Biochemist: The target is PTS sugar transporter subunit IIA from Enterococcaceae.

Its sequence is: MQQGRILKVGEQAVDKEENILIFFGENITEGLRPYSVVQSIDEPEKIELSVGDKILFGQQEYQVTYVGRLVNQNLQTIQHTSFVFSDEPQDKLTSSVYLTPAKLPDISAGMTITYC

The starting nanobody, numbered sequentially rather than by an antibody scheme, is: DVQLVESGGGLVQPGGSLRLSCAASGFISRLKTMGWFRQAPGKEREFIGAIELADGKLYYAVSEKGRFTISRDNSKNTLYLQMNSLRPEDTAVYYCAASLFTGNHLRNQYVYAYWGQGTLVTVSS

Predicted complex (target, then binder):
Amino acid sequence: MQQGRILKVGEQAVDKEENILIFFGENITEGLRPYSVVQSIDEPEKIELSVGDKILFGQQEYQVTYVGRLVNQNLQTIQHTSFVFSDEPQDKLTSSVYLTPAKLPDISAGMTITYC
Amino acid sequence: DVQLVESGGGLVQPGGSLRLSCAASGFISRLKTMGWFRQAPGKEREFIGAIELADGKLYYAVSEKGRFTISRDNSKNTLYLQMNSLRPEDTAVYYCAASLFTGNHLRNQYVYAYWGQGTLVTVSS
Repeated sequence: MQQGRILKVGEQAVDKEENILIFFGENITEGLRPYSVVQSIDEPEKIELSVGDKILFGQQEYQVTYVGRLVNQNLQTIQHTSFVFSDEPQDKLTSSVYLTPAKLPDISAGMTITYC
Repeated sequence: DVQLVESGGGLVQPGGSLRLSCAASGFISRLKTMGWFRQAPGKEREFIGAIELADGKLYYAVSEKGRFTISRDNSKNTLYLQMNSLRPEDTAVYYCAASLFTGNHLRNQYVYAYWGQGTLVTVSS
């Protein structure tokens, strides 16, 4: 179980027409910051997501239904993944975690993210 | 599956023009957006622009200065990149990409599920 915290929500990181949130760590490039959620994960090298695991955005519980092949490496090194809130996973998005239910969580700076 | 094939790259002199094409084929009915990226040697992949397929809404990189124009031929499922006033710093591999998403995330390469092989553009005297 690992915890992170949302440091900043980019001005255009949430598009209510699309059920995707793109997370990066603090070393994100400036061009991506407005479209991304910046997080800081405690001990990110210990993250190992698998199908069936849970992710909490604050108290909002989601279950992992698909893990792209680069997700664990990216989380462990640069704290990057794309969370897609959809019941129909796509295997071509190698940096994506698919989550159920298919609904965007509420997010804000200061929120705890729990990687169960 | 979706296949994207770029064409039109090559050697061009500074100040010249070039038009790149990207043909989309296969199971393309799910695509919502097509776009262009480029990658110069030793550089990060850079967003150029994209077009939403349903309504033709255009997105260009903030740094774009009006030299590049994106257009599409819906009858041929073909995306174009018109490049004018080319400079040596425009030398790169140019990639066509397609996404299942719309909106501002399109500037983020990680939302594009499909990529072409790339076409090399060299701007040199």

Structural biologist: Every structure and binding effect here is a computed prediction, presumably a fair guess, but not a measurement.

Biochemist: What is F101W+Y110N in the nanobody likely to do to binding?

Structural biologist: Likely diminish it. Both positions lie in the binder's CDR3 loop, where F101 rests against the target's E18, I20 and V84, and Y110 against its F24 and H80. The new design has no reliable pose, and on its own cannot tell us which swap is responsible.

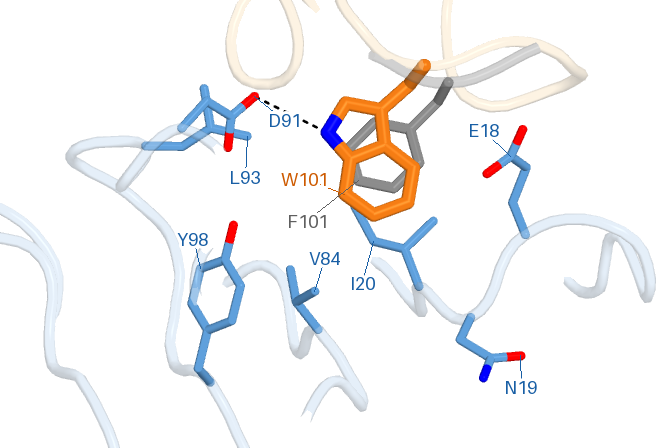
F101W near target E18, I20 and V84, with the old side chain gray, the new one orange and target residues blue. The close-ups each come from a single predicted structure, whose polar contacts are dashed; the text counts only contacts that most of the models share.

Biochemist: Where does Y110N alone land relative to the start?

Structural biologist: On par in the prediction, so the start stays. The ring's packing gives way to a hydrogen bond with target H80 and contact with S95, apparently an even trade despite small shifts elsewhere. That points to the bulky tryptophan as the trouble in the previous pair.

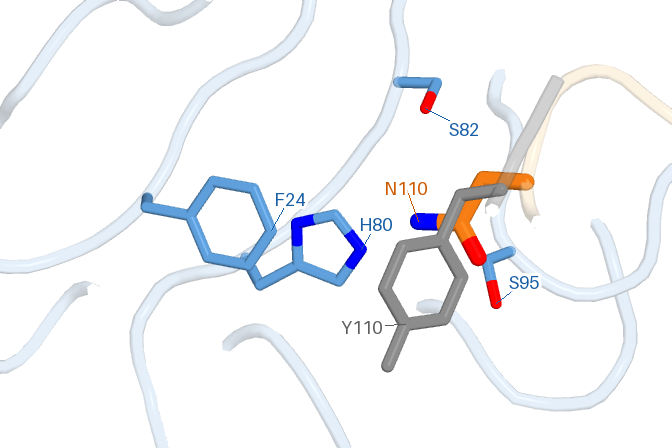
Y110N beside target F24, H80, S82 and S95.

Biochemist: Give a verdict on R107W: tighter, looser or the same binding?

Structural biologist: Predicted to be the same. Either side chain at this CDR3 position lies against target Y35, plausibly because both offer the ring a flat face. Arginine stays.

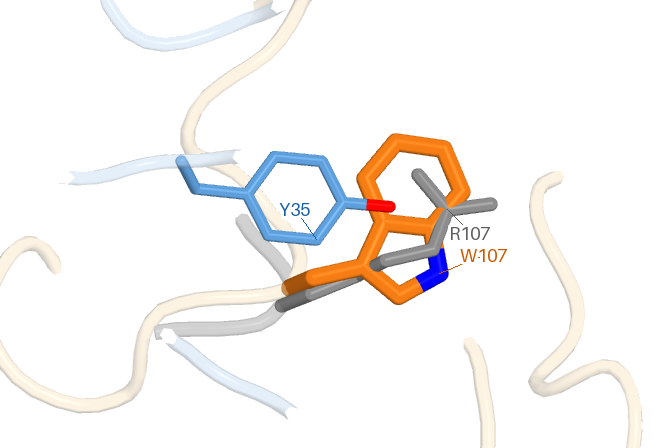
R107W next to target Y35.

Biochemist: What is L100N likely to do?

Structural biologist: Likely nothing. This CDR3 leucine leans on target Q90, whereas asparagine touches and hydrogen-bonds to neighbouring D91. One hold on that target loop seems as good as the other, and leucine remains.

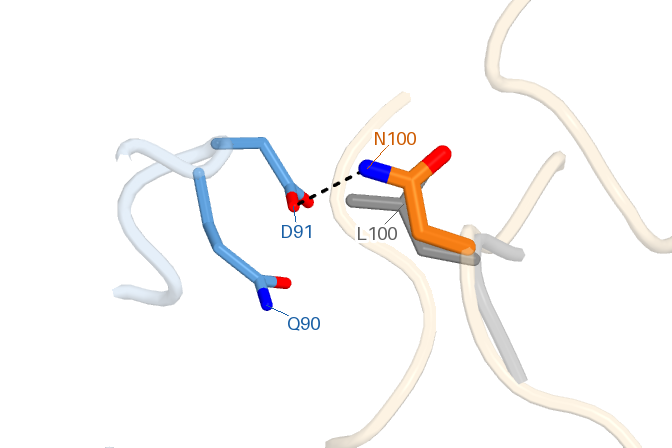
L100N with target Q90 and D91.

Biochemist: Where does F101D+Y112T land?

Structural biologist: Far below the start, by prediction, with no dependable pose. Binder Y112, also in CDR3, only grazes target L93 beforehand. Aspartate at 101 would replace a ring with a negative charge beside the target's acidic E18 and nonpolar I20 and V84. That looks unfavorable, though either swap could contribute.

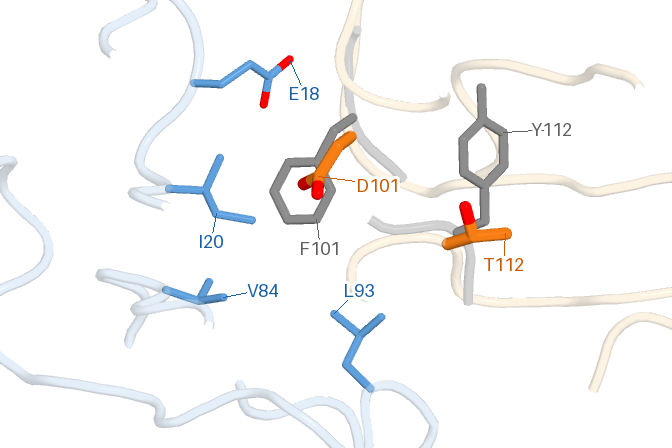
F101D+Y112T laid onto the earlier design's pose, with target E18, I20, V84 and L93.

Biochemist: Is binding tighter, looser or the same with Y114D?

Structural biologist: Expected to be about the same, so it is set aside. This tyrosine at the end of CDR3 just brushes target K92, and aspartate finds no lasting contact despite its complementary charge.

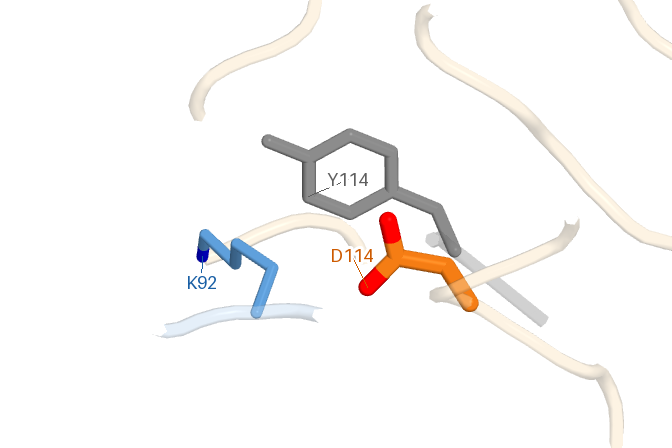
Y114D near target K92.

Biochemist: What is the likely effect of F101P on binding?

Structural biologist: Likely a large loss, and the binder can no longer be placed with confidence. Proline removes the ring that meets target E18, I20 and V84 and also restricts the backbone; either could unsettle the loop.

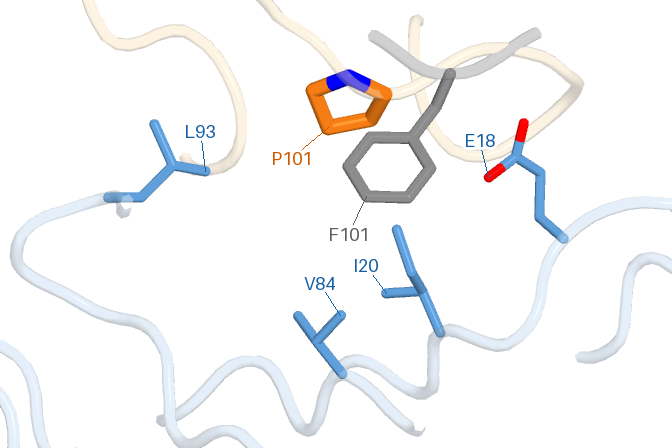
F101P with target E18, I20, V84 and L93.

Biochemist: Where does Y110D stand against the start?

Structural biologist: Above it in the prediction, making this the best design so far. Aspartate gives up the ring's packing against target F24 and H80, but hydrogen-bonds to both H80 and S82 and touches S95. Asparagine bonds only to H80, so the second bond or the negative charge may be what suits this polar patch.

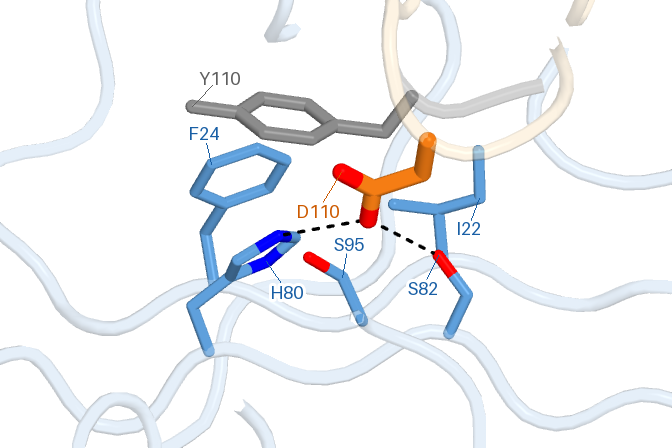
Y110D among target F24, H80, S82 and S95.

Biochemist: With D110 carried forward, what is the verdict on N104S?

Structural biologist: The same predicted binding, so asparagine stays. Both residues at this CDR3 position touch target Y35 and bond through their backbone to D15. Serine adds a hydrogen bond to the backbone of target Q12, without evident benefit.

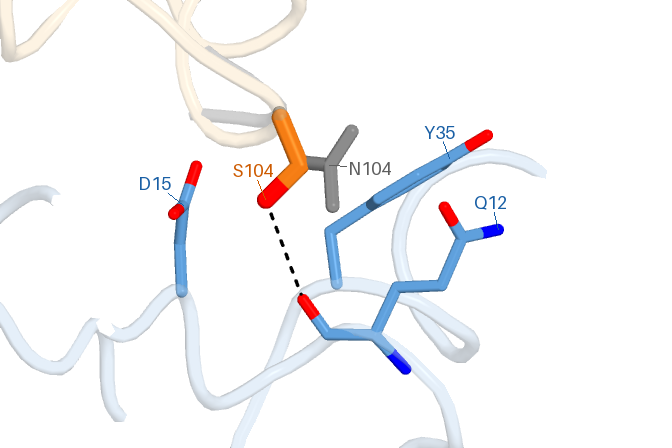
N104S beside target Q12, D15 and Y35.

Biochemist: What is F101Y likely to do to binding?

Structural biologist: Likely enhance it, and the swap is kept. The ring still meets target E18 and L93, trades V84 for I20, and now reaches D91, with which it forms a hydrogen bond. Tyrosine seems to suit this mixed surface by preserving aromatic packing while offering a hydroxyl to an acid.

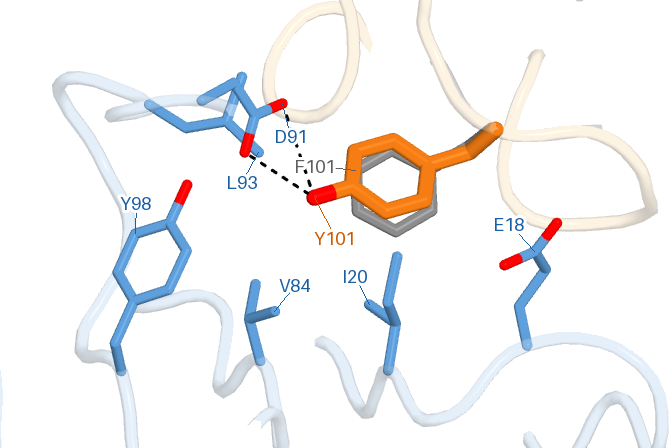
F101Y among target E18, I20, V84, D91 and L93.

Biochemist: Where does N104P+N108F land relative to the best design so far?

Structural biologist: Above it, as modelled, so both swaps carry forward. Proline loses the hydrogen bonds N104 makes to target Q12 and D15 in the preceding design, but nestles against both and Y35. Further along CDR3, N108 touches only target I22, while phenylalanine spans I22, F24, L32 and Y35. Binder H105 meanwhile loses its hold on target I20. Covering a hydrophobic patch and stiffening the loop could each help, but their shares cannot be separated.

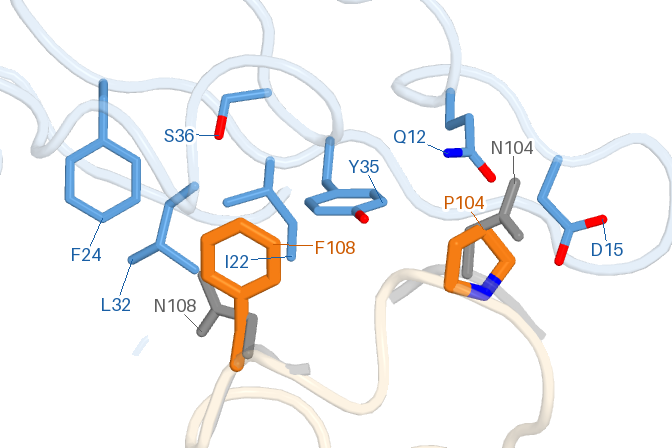
N104P+N108F with target Q12, D15, I22, F24, L32 and Y35.

Biochemist: Tighter, looser or the same with H105M?

Structural biologist: Looser, by prediction. This CDR3 histidine hydrogen-bonds to the target backbone at A13 and to Y35, and touches I22. Methionine lies against target D15, E18 and I20 without those bonds, and binder Y101 loses its link to target D91. Packing alone apparently cannot replace histidine, which stays.

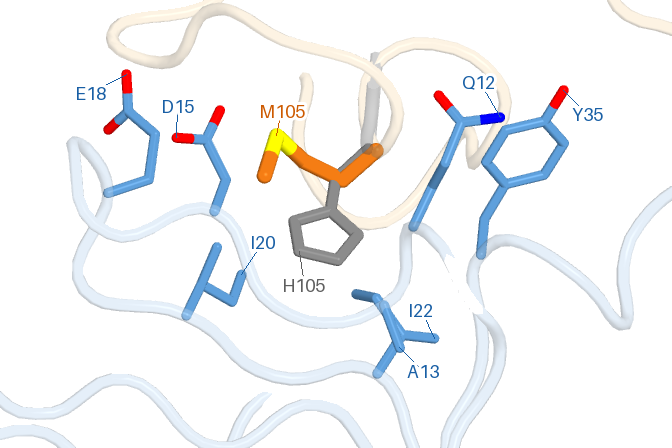
H105M among target A13, D15, E18, I20, I22 and Y35.

Biochemist: What is H105G likely to do to binding?

Structural biologist: Likely diminish it greatly. With no side chain, glycine loses the hydrogen bonds and scarcely reaches target I22. Binder Y101 and P104 also shed contacts, suggesting that histidine helps position the surrounding loop.

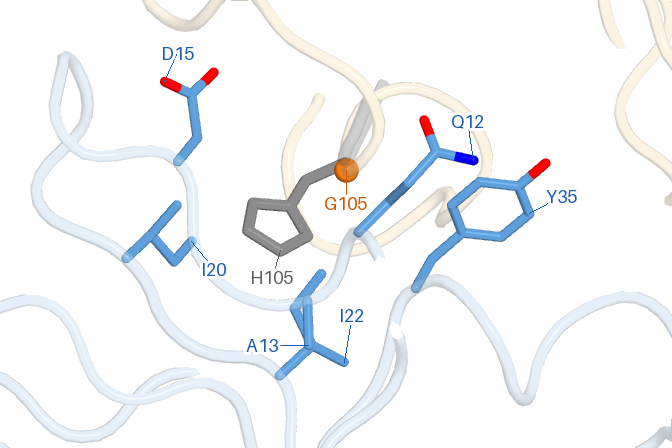
H105G near target A13, I22 and Y35.

Biochemist: Where does Y101F+F108N land?

Structural biologist: Below the best design so far in the prediction, so Y101 and F108 stay. Phenylalanine at 101 regains target V84 but loses D91, while asparagine at 108 keeps only I22 of the hydrophobic patch. That fits the earlier gains, without showing which reversal costs more.

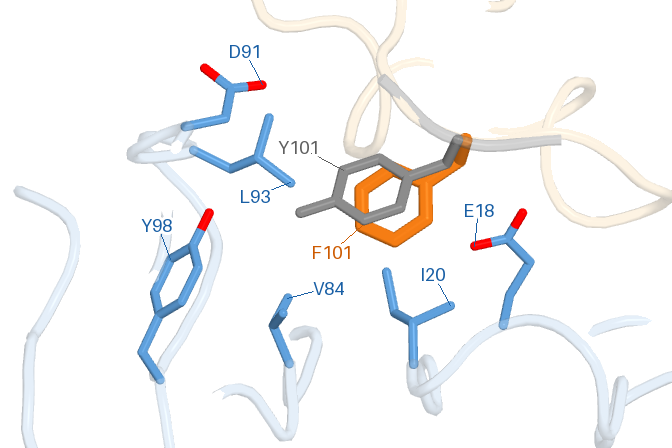
Y101F with target E18, I20, V84, D91 and L93.

Biochemist: What is your verdict on Y112P?

Structural biologist: Much looser predicted binding. Either residue only skims target L93, so the direct contacts do not explain it. However, binder Y101 loses its contacts with target D91 and L93. Proline may distort the base of CDR3, or the tyrosine may support the loop from within.

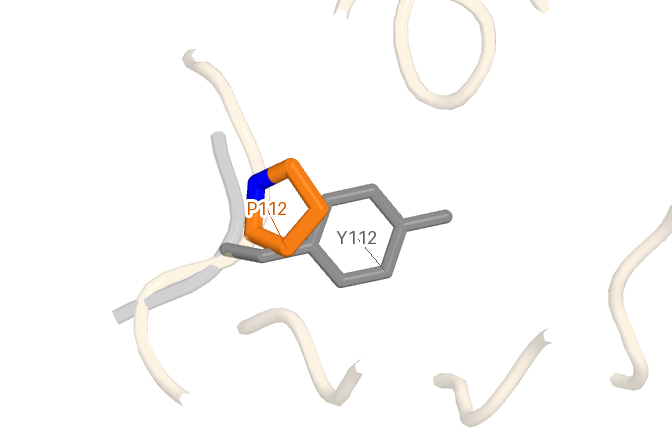
Y112P, with no target residue close enough to be drawn.

Biochemist: How is H105R likely to affect binding?

Structural biologist: Likely weaken it sharply. Arginine lies along target E18, I20 and I22, but replaces neither of histidine's hydrogen bonds and shows no salt bridge with E18. Binder Y101 again loses target D91. Taken with methionine and glycine, this suggests the site favors histidine's compact, polar ring.

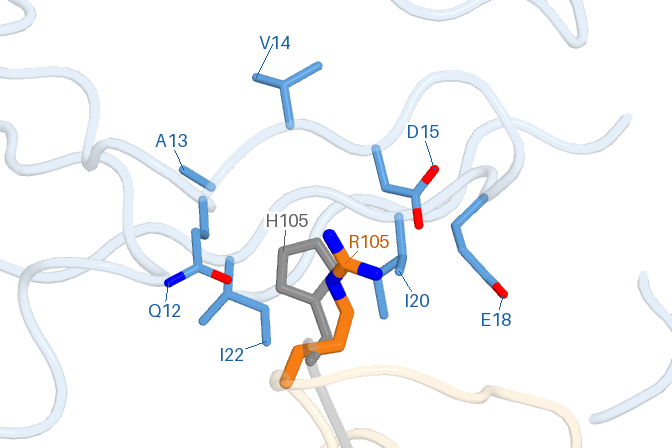
H105R among target A13, E18, I20 and I22.

Biochemist: Where does T102S sit relative to the best design so far?

Structural biologist: On par, as computed, and threonine remains. Both residues at this CDR3 position hydrogen-bond to target E18 through backbone and side chain, so threonine's extra methyl seems dispensable.

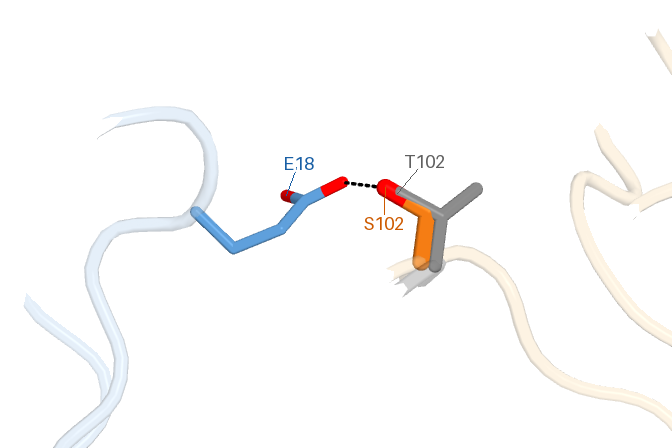
T102S beside target E18.

Biochemist: And G103Y+P104K: tighter, looser or the same?

Structural biologist: Predicted to be far looser. In CDR3, G103 hardly meets target D15, whereas tyrosine contacts E18 and I20 and hydrogen-bonds to N19. Lysine at 104 keeps target Q12 and Y35, loses D15 and bonds through its backbone to E18. Binder Y101 loses packing against target D91, but the contacts hardly explain so large a drop. Replacing an adjacent glycine and proline may disfavor the loop's turn, though neither swap is isolated.

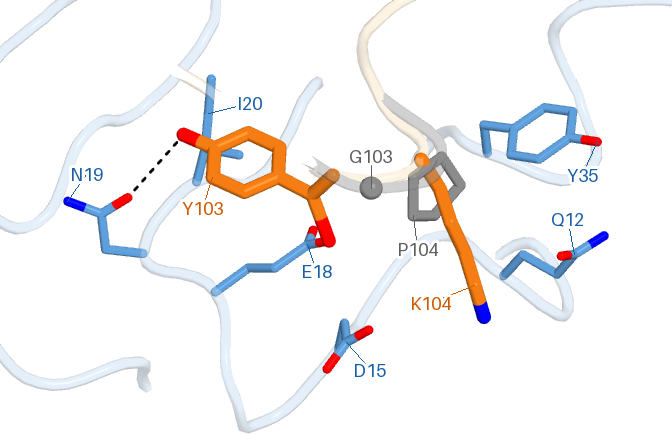
G103Y+P104K with target Q12, D15, E18, N19, I20 and Y35.

Biochemist: Which design is best overall?

Structural biologist: The one carrying F101Y+N104P+N108F+Y110D. It is predicted to bind far better than the start, with a confidently modelled interface.

Its sequence is: DVQLVESGGGLVQPGGSLRLSCAASGFISRLKTMGWFRQAPGKEREFIGAIELADGKLYYAVSEKGRFTISRDNSKNTLYLQMNSLRPEDTAVYYCAASLYTGPHLRFQDVYAYWGQGTLVTVSS

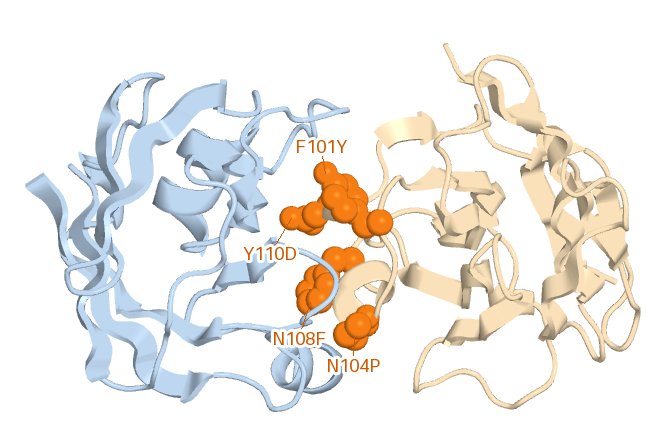
The whole final complex, with the target pale blue, the binder pale orange and side chains that differ from the start as orange spheres.

Biochemist: What does this target want from a binder?

Structural biologist: The predictions favor a CDR3 that combines aromatic packing with well-placed hydrogen bonds. That means tyrosine at 101, reaching target D91 amid E18, I20 and L93; histidine at 105, bonding to target A13 and Y35; and aspartate at 110, bonding to target H80 and S82. Proline at 104 and phenylalanine at 108 are favored as a pair, with the latter covering target I22, F24, L32 and Y35. A small hydroxyl side chain at 102 holds target E18. From CDR1, K32 adds a salt bridge to that same glutamate, and R30 bonds to the backbone of target Q90.

Binder positions 100, 107 and 114 tolerate the swaps tried, without predicted gain. The predictions argue against proline at 101 or 112 and against methionine, glycine or arginine at 105. On the evidence of paired swaps, they also disfavor tryptophan or aspartate at 101, and large side chains at 103 and 104 together, even when those add contacts.